# Substitutions in a minibinder against N-formylglutamate amidohydrolase

The starting design is an 80-residue minibinder that rests its fourth helix and its second and third strands against a mostly helical surface of N-formylglutamate amidohydrolase from Hyphomicrobiaceae.

Starting design: MRPSDALREGDQAAIDRMSREELVEAVSELLREDRFTIRLSRENLRAANEVLNRMLDTHRFELKEEPDGTYRLYARRRED

Target: MEKPLLLIGIHRDERPFGDRLAQLLGARCDLLRVENGLDNANPTPDGEFHYRIRHTEMYRQVLQQLHRRTGPVIDIHTGLNERGRCADIYCQSEGFLSCLDRALVARPPAGGKARGDVRRVKIVPHEANESRAVAEPGSRPVVWTYIPEAVWRNPHFLYIGIEVFLAAPGPGSEADHAYARDLVLLCADCSAHLEDRRPCLGTGA

Predicted complex (target, then binder):
Amino acid sequence: MEKPLLLIGIHRDERPFGDRLAQLLGARCDLLRVENGLDNANPTPDGEFHYRIRHTEMYRQVLQQLHRRTGPVIDIHTGLNERGRCADIYCQSEGFLSCLDRALVARPPAGGKARGDVRRVKIVPHEANESRAVAEPGSRPVVWTYIPEAVWRNPHFLYIGIEVFLAAPGPGSEADHAYARDLVLLCADCSAHLEDRRPCLGTGA
Amino acid sequence: MRPSDALREGDQAAIDRMSREELVEAVSELLREDRFTIRLSRENLRAANEVLNRMLDTHRFELKEEPDGTYRLYARRRED
């Protein structure tokens, strides 16, 4: 089983959090560190497409460094929530997300309050998300993303996005890092179980 | 004639007369092309923003602001 790869620094201001998390995880993950990440500036409406071009090309450049990988790719981002410490986990694989549903009950992350603090969200193609408005209550939350399909729907590795919400901007606390570490390890475990039982990732299209 | 012909020809008057829906359809027709160059006003770039963002999966873009304030958009289909 190939080790998980931690992808950090897609957004430049989030890299200090990613660096601290990578140090804590040590040899348990391989690391891909983006040196010249995207600014967190808020583009004007006129600048949005230019930002999206750069965002897409950055992930495609990252993909070229991942083309032979079969272990999971865990893409780390941070967001802000004044109540602090919660997370969203994104993946196209329902089997993976269902594993997380059970695993979070059995082994909640350090500093988390309840399973509800970690949302498990399915990545879907843009057209599928547009019809989501009629989804039934209790169903799997879904989202689409500007990340290229070649990345989040890659046939060789499982893409997993984690957004950890912090109470304030910056690198996060040691408790935030321990929380994120536990989520990364949970994701790695669920990815490994999926590969052992299913030879093909993400059979949905 | 076709919605996309005005885009390829750079006919700004015809483009400016398009509704948002007509502009989106015209841009969407370019999905079949392996390469294209179009020129859009700032307002039309905003109006087509969502469809252009979807095309990033299939095409690589370069965007250049022209001295007159319009945007020249270069596109080619990805080979991967």

The binder's Leu52, Leu56, Phe61 and Leu73 gather around the target's Phe49, while binder arginines form salt bridges with the target's Asp46, Glu57 and Glu130. All structures and binding outcomes here are computed, not measured. Each trial modifies the best design so far, called the parent, and is compared with it.

## Trial 1: N49I

The binder's Asn49, in helix 4, hydrogen-bonds to the target's Glu48. What is the expected effect of replacing it with isoleucine?

Binding is likely to be greatly impaired, and the starting design remains the parent. The variant has no reliable placement on the target. Isoleucine cannot keep the hydrogen bond, though that alone may not explain so large a loss.

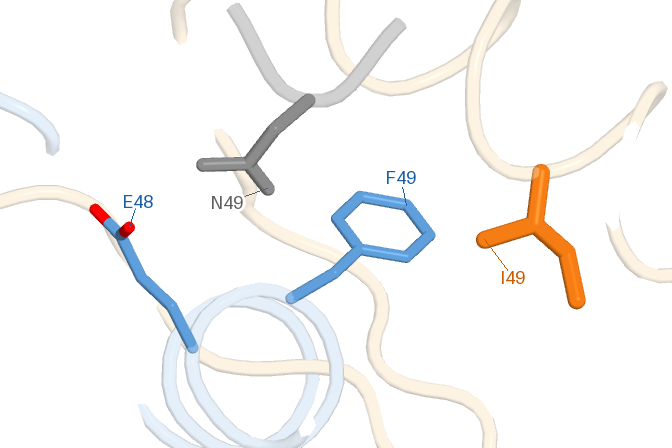
N49I laid onto the parent's pose, with the old side chain gray, the new one orange, and the target's Glu48 and Phe49 blue. Each close-up shows one of several predicted models, with close polar atoms joined by dashes; the text follows the consensus of the predictions, so the two can differ.

## Trial 2: R54E + F61N

In binder helix 4, Arg54 hydrogen-bonds to the target's His126 and pairs with its Glu130. In strand 2, Phe61 lies against the target's Phe49 and Ile53. How does a variant with glutamate and asparagine in their places bind?

It is predicted to bind far more weakly and is dropped. No dependable complex emerges. Repulsion from the target's Glu130 and the loss of aromatic packing are both plausible causes.

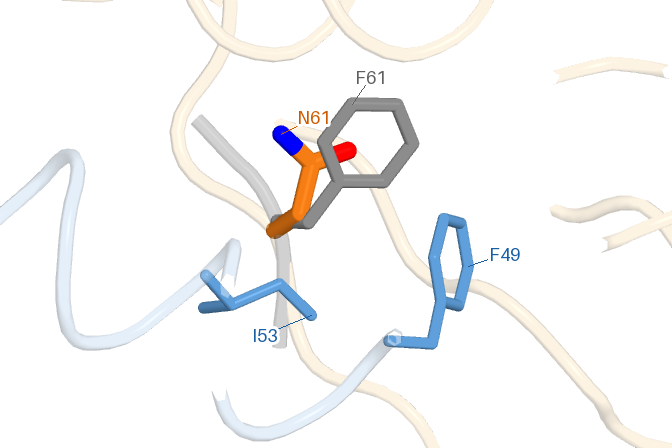
F61N beside the target's Phe49 and Ile53.

## Trial 3: L31R + N49I + E62S

The binder's Leu31 (helix 3) and Glu62 (strand 2) have no lasting contact with the target. They become arginine and serine, while Asn49, the partner of target Glu48, again becomes isoleucine. Gain, loss or no change?

A predicted gain, and all three substitutions enter the parent. The binder's Ile49 now meets the target's Phe49, while Arg31 and Ser62 make no stable contact. Binder Arg42 loses its hold on target Asp46, and binder Leu56 no longer reaches target Thr56. Nonpolar packing may help, but N49I alone fares badly, so the gain appears to depend on one or both companions in a way the contacts do not explain.

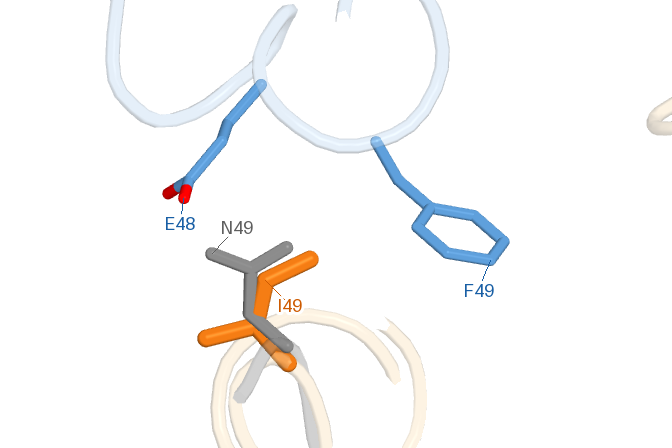
N49I with the target's Glu48 and Phe49.

## Trial 4: L52P + L56R

Two leucines of binder helix 4, Leu52 and Leu56, press on the target's Phe49, and Leu56 also touches the target's Arg52 and Ile53. Which way does affinity move when they become proline and arginine?

Predicted affinity moves sharply downward, so the parent stands. The binding arrangement is uncertain. Proline probably distorts the helix, and arginine would bring positive charge to a largely nonpolar patch beside target Arg52.

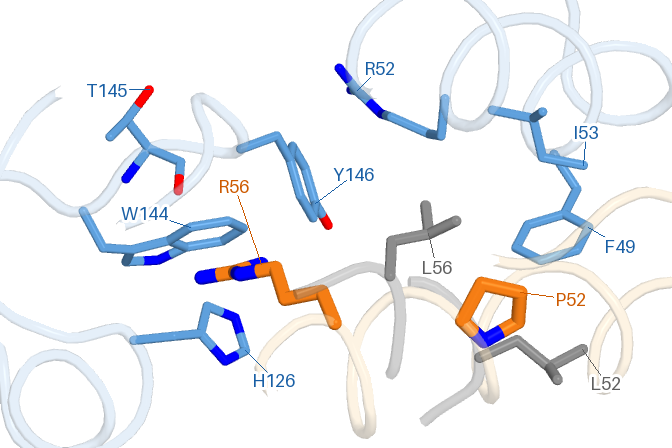
L52P and L56R overlaid on the parent's pose, near target residues including Phe49, Arg52 and Ile53.

## Trial 5: L56F + F61W

The binder's Leu56 and Phe61 both cover the target's Phe49 and Ile53. With the larger phenylalanine and tryptophan there, does the variant hold the target more tightly or more loosely?

Much more loosely, by prediction, and neither substitution is kept. The variant finds no convincing fit. Both new side chains are hydrophobic, which suggests that added bulk or altered shape is the trouble at one or both positions.

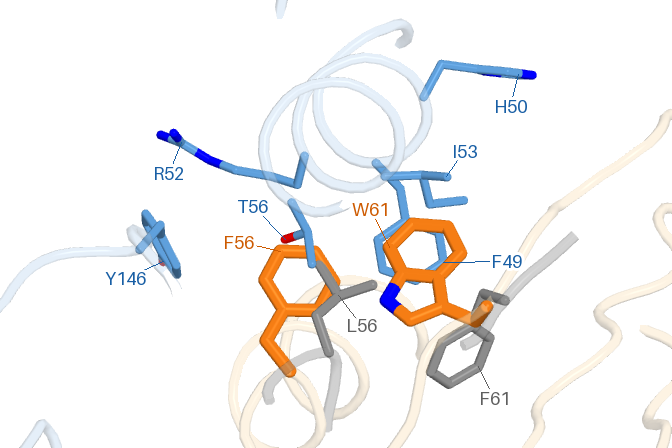
L56F and F61W on the parent's pose, with target residues including Phe49, Arg52 and Ile53.

## Trial 6: L56E

Here the binder's Leu56 changes alone, placing glutamate where leucine meets the target's Phe49, Arg52 and Ile53. Does binding drop?

Yes, modelled binding drops steeply, and the parent is unchanged. No trustworthy contacts can be assigned. Although target Arg52 offers an opposite charge, the cost of losing leucine's packing and partly burying a carboxylate probably outweighs any attraction.

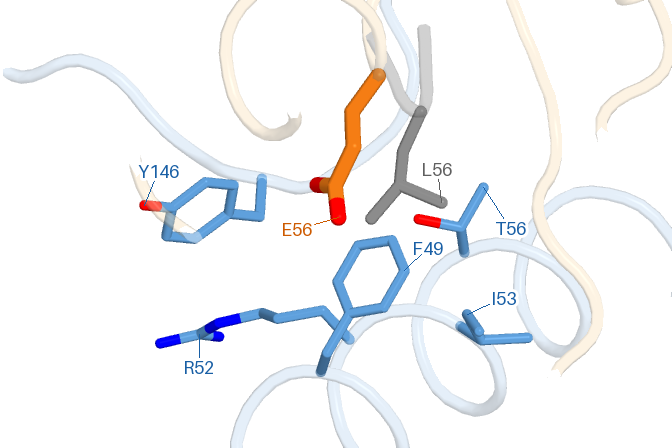
L56E superimposed on the parent's pose, near the target's Phe49, Arg52, Ile53, Thr56 and Tyr146.

## Trial 7: R31P + R54H + D57N

The binder's Arg31, which has no regular target partner, becomes proline. Its Arg54, now resting on target His126 and paired with target Glu130, becomes histidine. Its Asp57, in helix 4 near the like-charged target Glu149, becomes asparagine. What outcome is expected?

Binding is likely to be severely impaired, with no well-defined complex, and the variant is set aside. Any relief of repulsion at binder position 57 may be outweighed by a lost salt bridge or by proline disrupting helix 3.

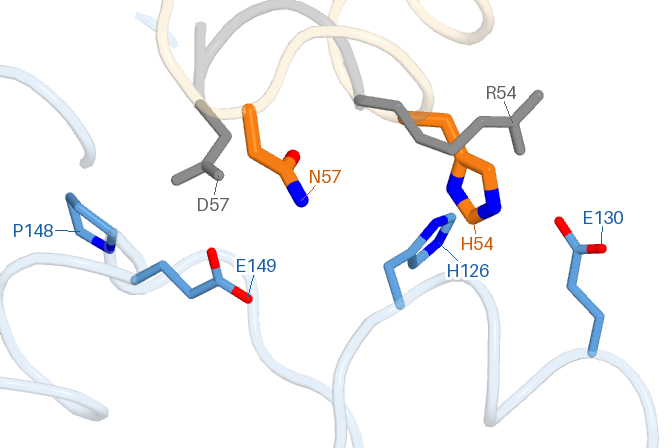
R54H and D57N on the parent's pose, with the target's His126, Glu130, Pro148 and Glu149.

## Trial 8: F61R + Y71F

The binder's Phe61 sits against the target's Phe49 and Ile53, while its Tyr71, in strand 3, only grazes target Asp46. How does the variant bind with arginine at 61 and phenylalanine at 71?

It is computed to bind much more weakly, without a settled position, and the parent stays. Trading a packed ring for a charge seems a likelier cause than removing a peripheral hydroxyl, but the trial does not separate them.

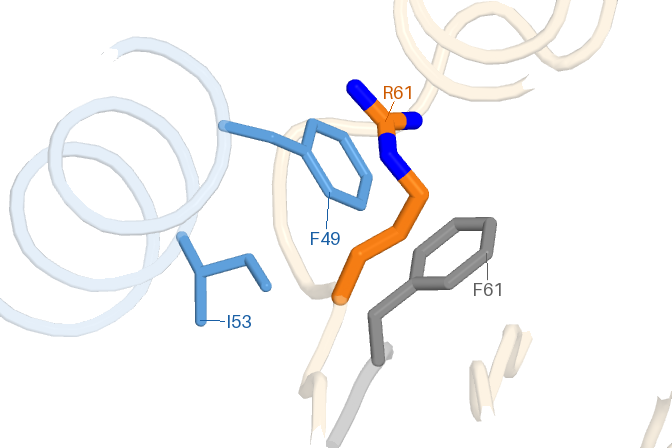
F61R laid onto the parent's pose beside the target's Phe49 and Ile53.

## Trial 9: L56K + L63T

Lysine replaces the binder's Leu56, which touches the target's Phe49, Arg52 and Ile53. Threonine replaces its Leu63, which leans from strand 2 onto target His50. Is this a gain, a loss or neither?

A large predicted loss, so both are discarded. The variant cannot be placed with confidence. Lysine is a reasonable suspect, since glutamate and arginine at binder position 56 also accompany losses. Threonine's share is unknown.

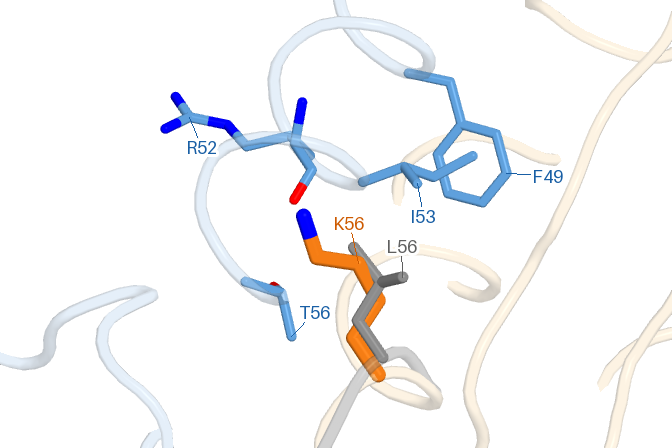
L56K overlaid on the parent's pose among the target's Phe49, Arg52, Ile53 and Thr56.

## Trial 10: L52R

The binder's Leu52 has the target's Phe49 as its packing partner. In which direction does affinity go when it becomes arginine?

Far downward in the prediction, and leucine stays. No clear binding mode appears. This single substitution shows that the position is sensitive, probably because a long, charged side chain cannot reproduce leucine's compact fit against the ring.

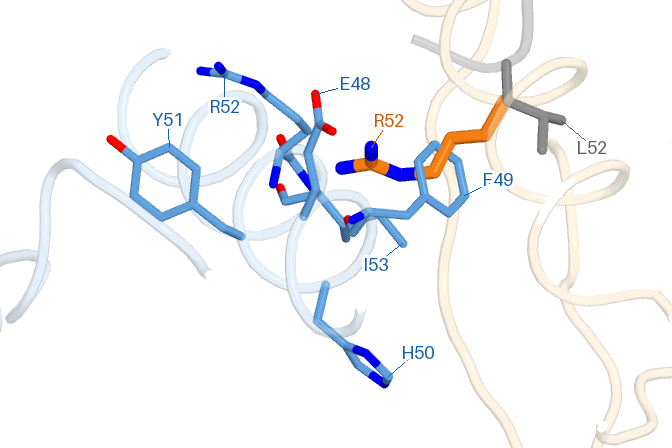
L52R on the parent's pose, with the target's Glu48 through Ile53.

## Trial 11: R42E + L52R + L63Q

The binder's Arg42, in helix 4, just brushes target Asp46, while its Leu52 and Leu63 contact the target's Phe49 and His50, respectively. Do glutamate, arginine and glutamine in their places tighten or loosen binding?

They are predicted to loosen it greatly, leaving no credible complex, and none is retained. L52R is damaging alone and could account for the result, so little can be inferred about the other two.

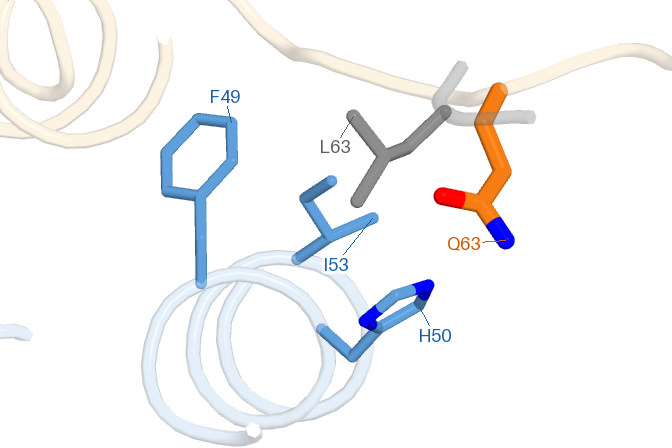
L63Q superimposed on the parent's pose, near the target's Phe49, His50 and Ile53.

## Trial 12: R31W + L45V + L52K

The binder's Arg31, without a stable target contact, becomes tryptophan. Its Leu45 and Leu52, both reaching from helix 4 to target Phe49, become valine and lysine. Does binding fall?

Yes, computed binding falls heavily, and the parent is kept. The variant's placement is unresolved. Lysine at binder position 52 may fail for the same reason as arginine, and the shorter valine could leave the target's ring less well covered.

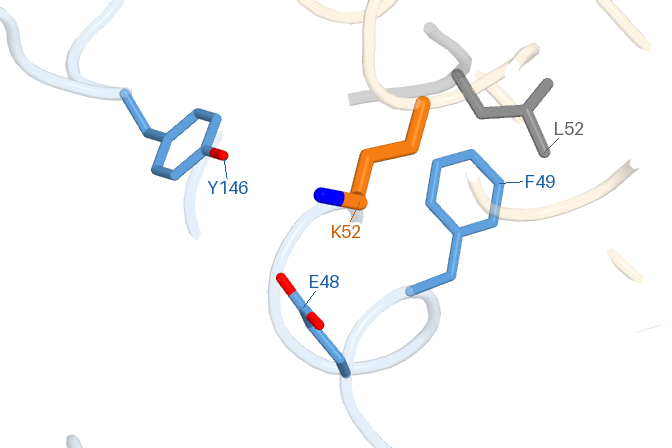
L52K on the parent's pose beside the target's Glu48, Phe49 and Tyr146.

## Trial 13: I49Y + N53H + L56T

Along binder helix 4, Ile49 touches target Phe49, Asn53 touches target Arg52 and Tyr146, and Leu56 touches target Phe49, Arg52 and Ile53. What is expected when they become tyrosine, histidine and threonine?

Binding is likely to be much poorer, and the substitutions go no further. With no reliable structure, the cause is open: the two rings may crowd the interface, while the small, polar threonine may leave a gap.

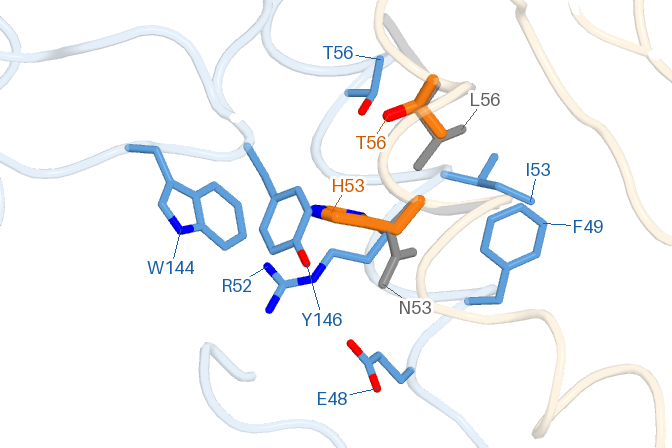
N53H and L56T laid onto the parent's pose, with target residues including Phe49, Arg52, Ile53 and Tyr146.

## Trial 14: Q12L + L63D

The binder's Gln12, in helix 2, has no persistent target contact, and its Leu63 rests on target His50. How does the variant bind with leucine at 12 and aspartate at 63?

It is predicted to bind more tightly and becomes the parent. The binder's Asp63 hydrogen-bonds to target His50 and fits against both that residue and target Ile53. Binder Arg42 also regains its packing and salt bridge with target Asp46. Leu12 makes no steady contact, so pairing a carboxylate with histidine is the likelier explanation, although neither substitution is tested alone.

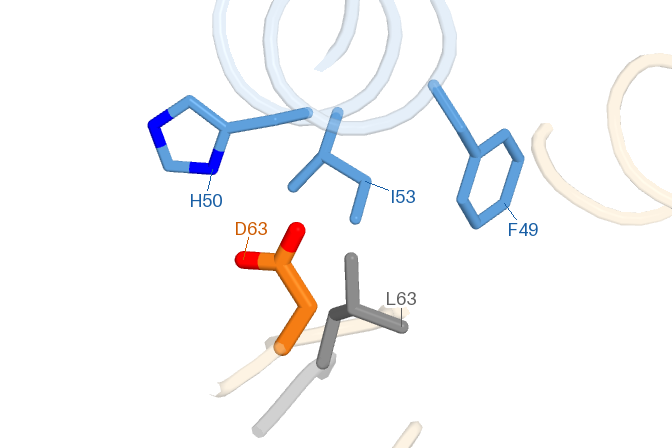
L63D with the target's Phe49, His50 and Ile53.

## Trial 15: R42E + L52I

The binder's Arg42 now forms a salt bridge with target Asp46, and its Leu52 still lies on target Phe49. With glutamate and isoleucine there, is the result a gain, a loss or no change?

A large modelled loss, and the parent carries on. No secure arrangement is found. Glutamate would turn attraction to target Asp46 into repulsion, and isoleucine, which branches nearer the backbone than leucine, may fit the ring poorly. Either could be responsible.

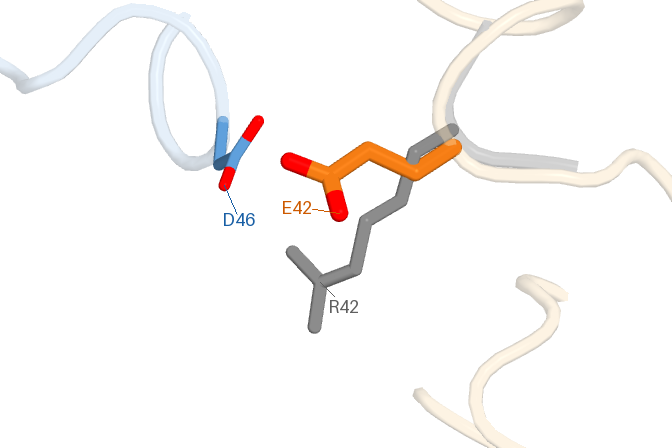
R42E overlaid on the parent's pose next to the target's Asp46.

## Trial 16: N53S

The binder's Asn53 now hydrogen-bonds to the target's Tyr146 and lies against it. Where does affinity move with the smaller serine?

Predicted affinity moves upward, and the substitution is kept. Binder Ser53 still touches target Tyr146 but hydrogen-bonds to target Arg52. Nearby, binder Ile49 adds packing with the target's Glu48 and Arg52, and binder Glu50 gains a salt bridge with that arginine. The shorter side chain probably lets this stretch of helix fit more closely.

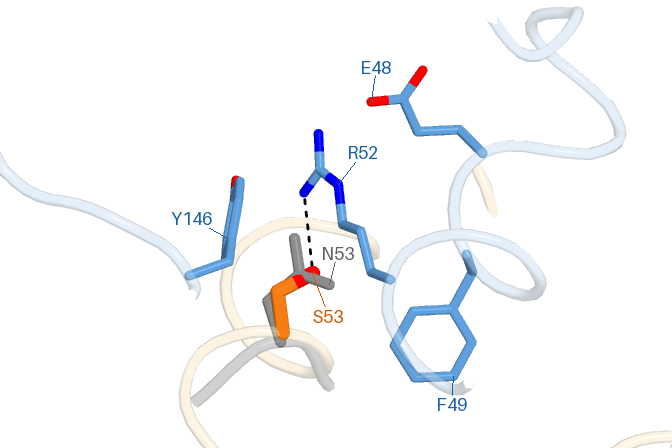
N53S with the target's Glu48, Phe49, Arg52 and Tyr146.

## The resulting design

The best design carries Q12L + L31R + N49I + N53S + E62S + L63D, from trials 3, 14 and 16. It is predicted to bind far better than the starting design, and its interface is modelled with confidence.

Final design: MRPSDALREGDLAAIDRMSREELVEAVSELRREDRFTIRLSRENLRAAIEVLSRMLDTHRFSDKEEPDGTYRLYARRRED

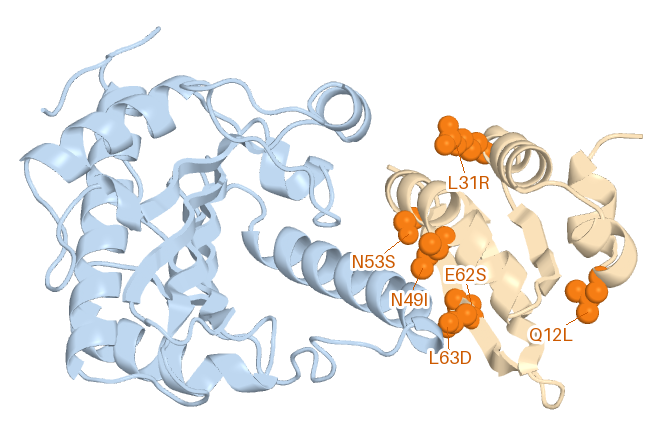
The whole final complex, with the target pale blue, the binder pale orange, and side chains that differ from the start as orange spheres.

## What this target wants from a binder

The predictions favor a close-fitting nonpolar cluster around the target's Phe49, supplied by the binder's Leu45, Ile49, Leu52, Leu56, Phe61 and Leu73, with Leu56 and Phe61 also covering target Ile53. Evidence is most direct for the leucines at 52 and 56, where a single charged replacement causes a large predicted loss. Binder Ile49 is favored only in the company of L31R + E62S.

Around that cluster, they favor matched polar partners: a small hydrogen-bonding serine at binder position 53 and glutamate at 50 for target Arg52, and probably aspartate at binder position 63 for target His50. The binder's Arg42 pairs with target Asp46, its Arg60 and Arg78 pair with target Glu57, and its Arg54 rests on target His126.

The predictions argue most clearly against charge at binder positions 52 and 56. On the weaker evidence of combined substitutions, they also disfavor polar residues at 61, larger rings in the cluster, proline in the helices, and charge reversal at 42 or 54.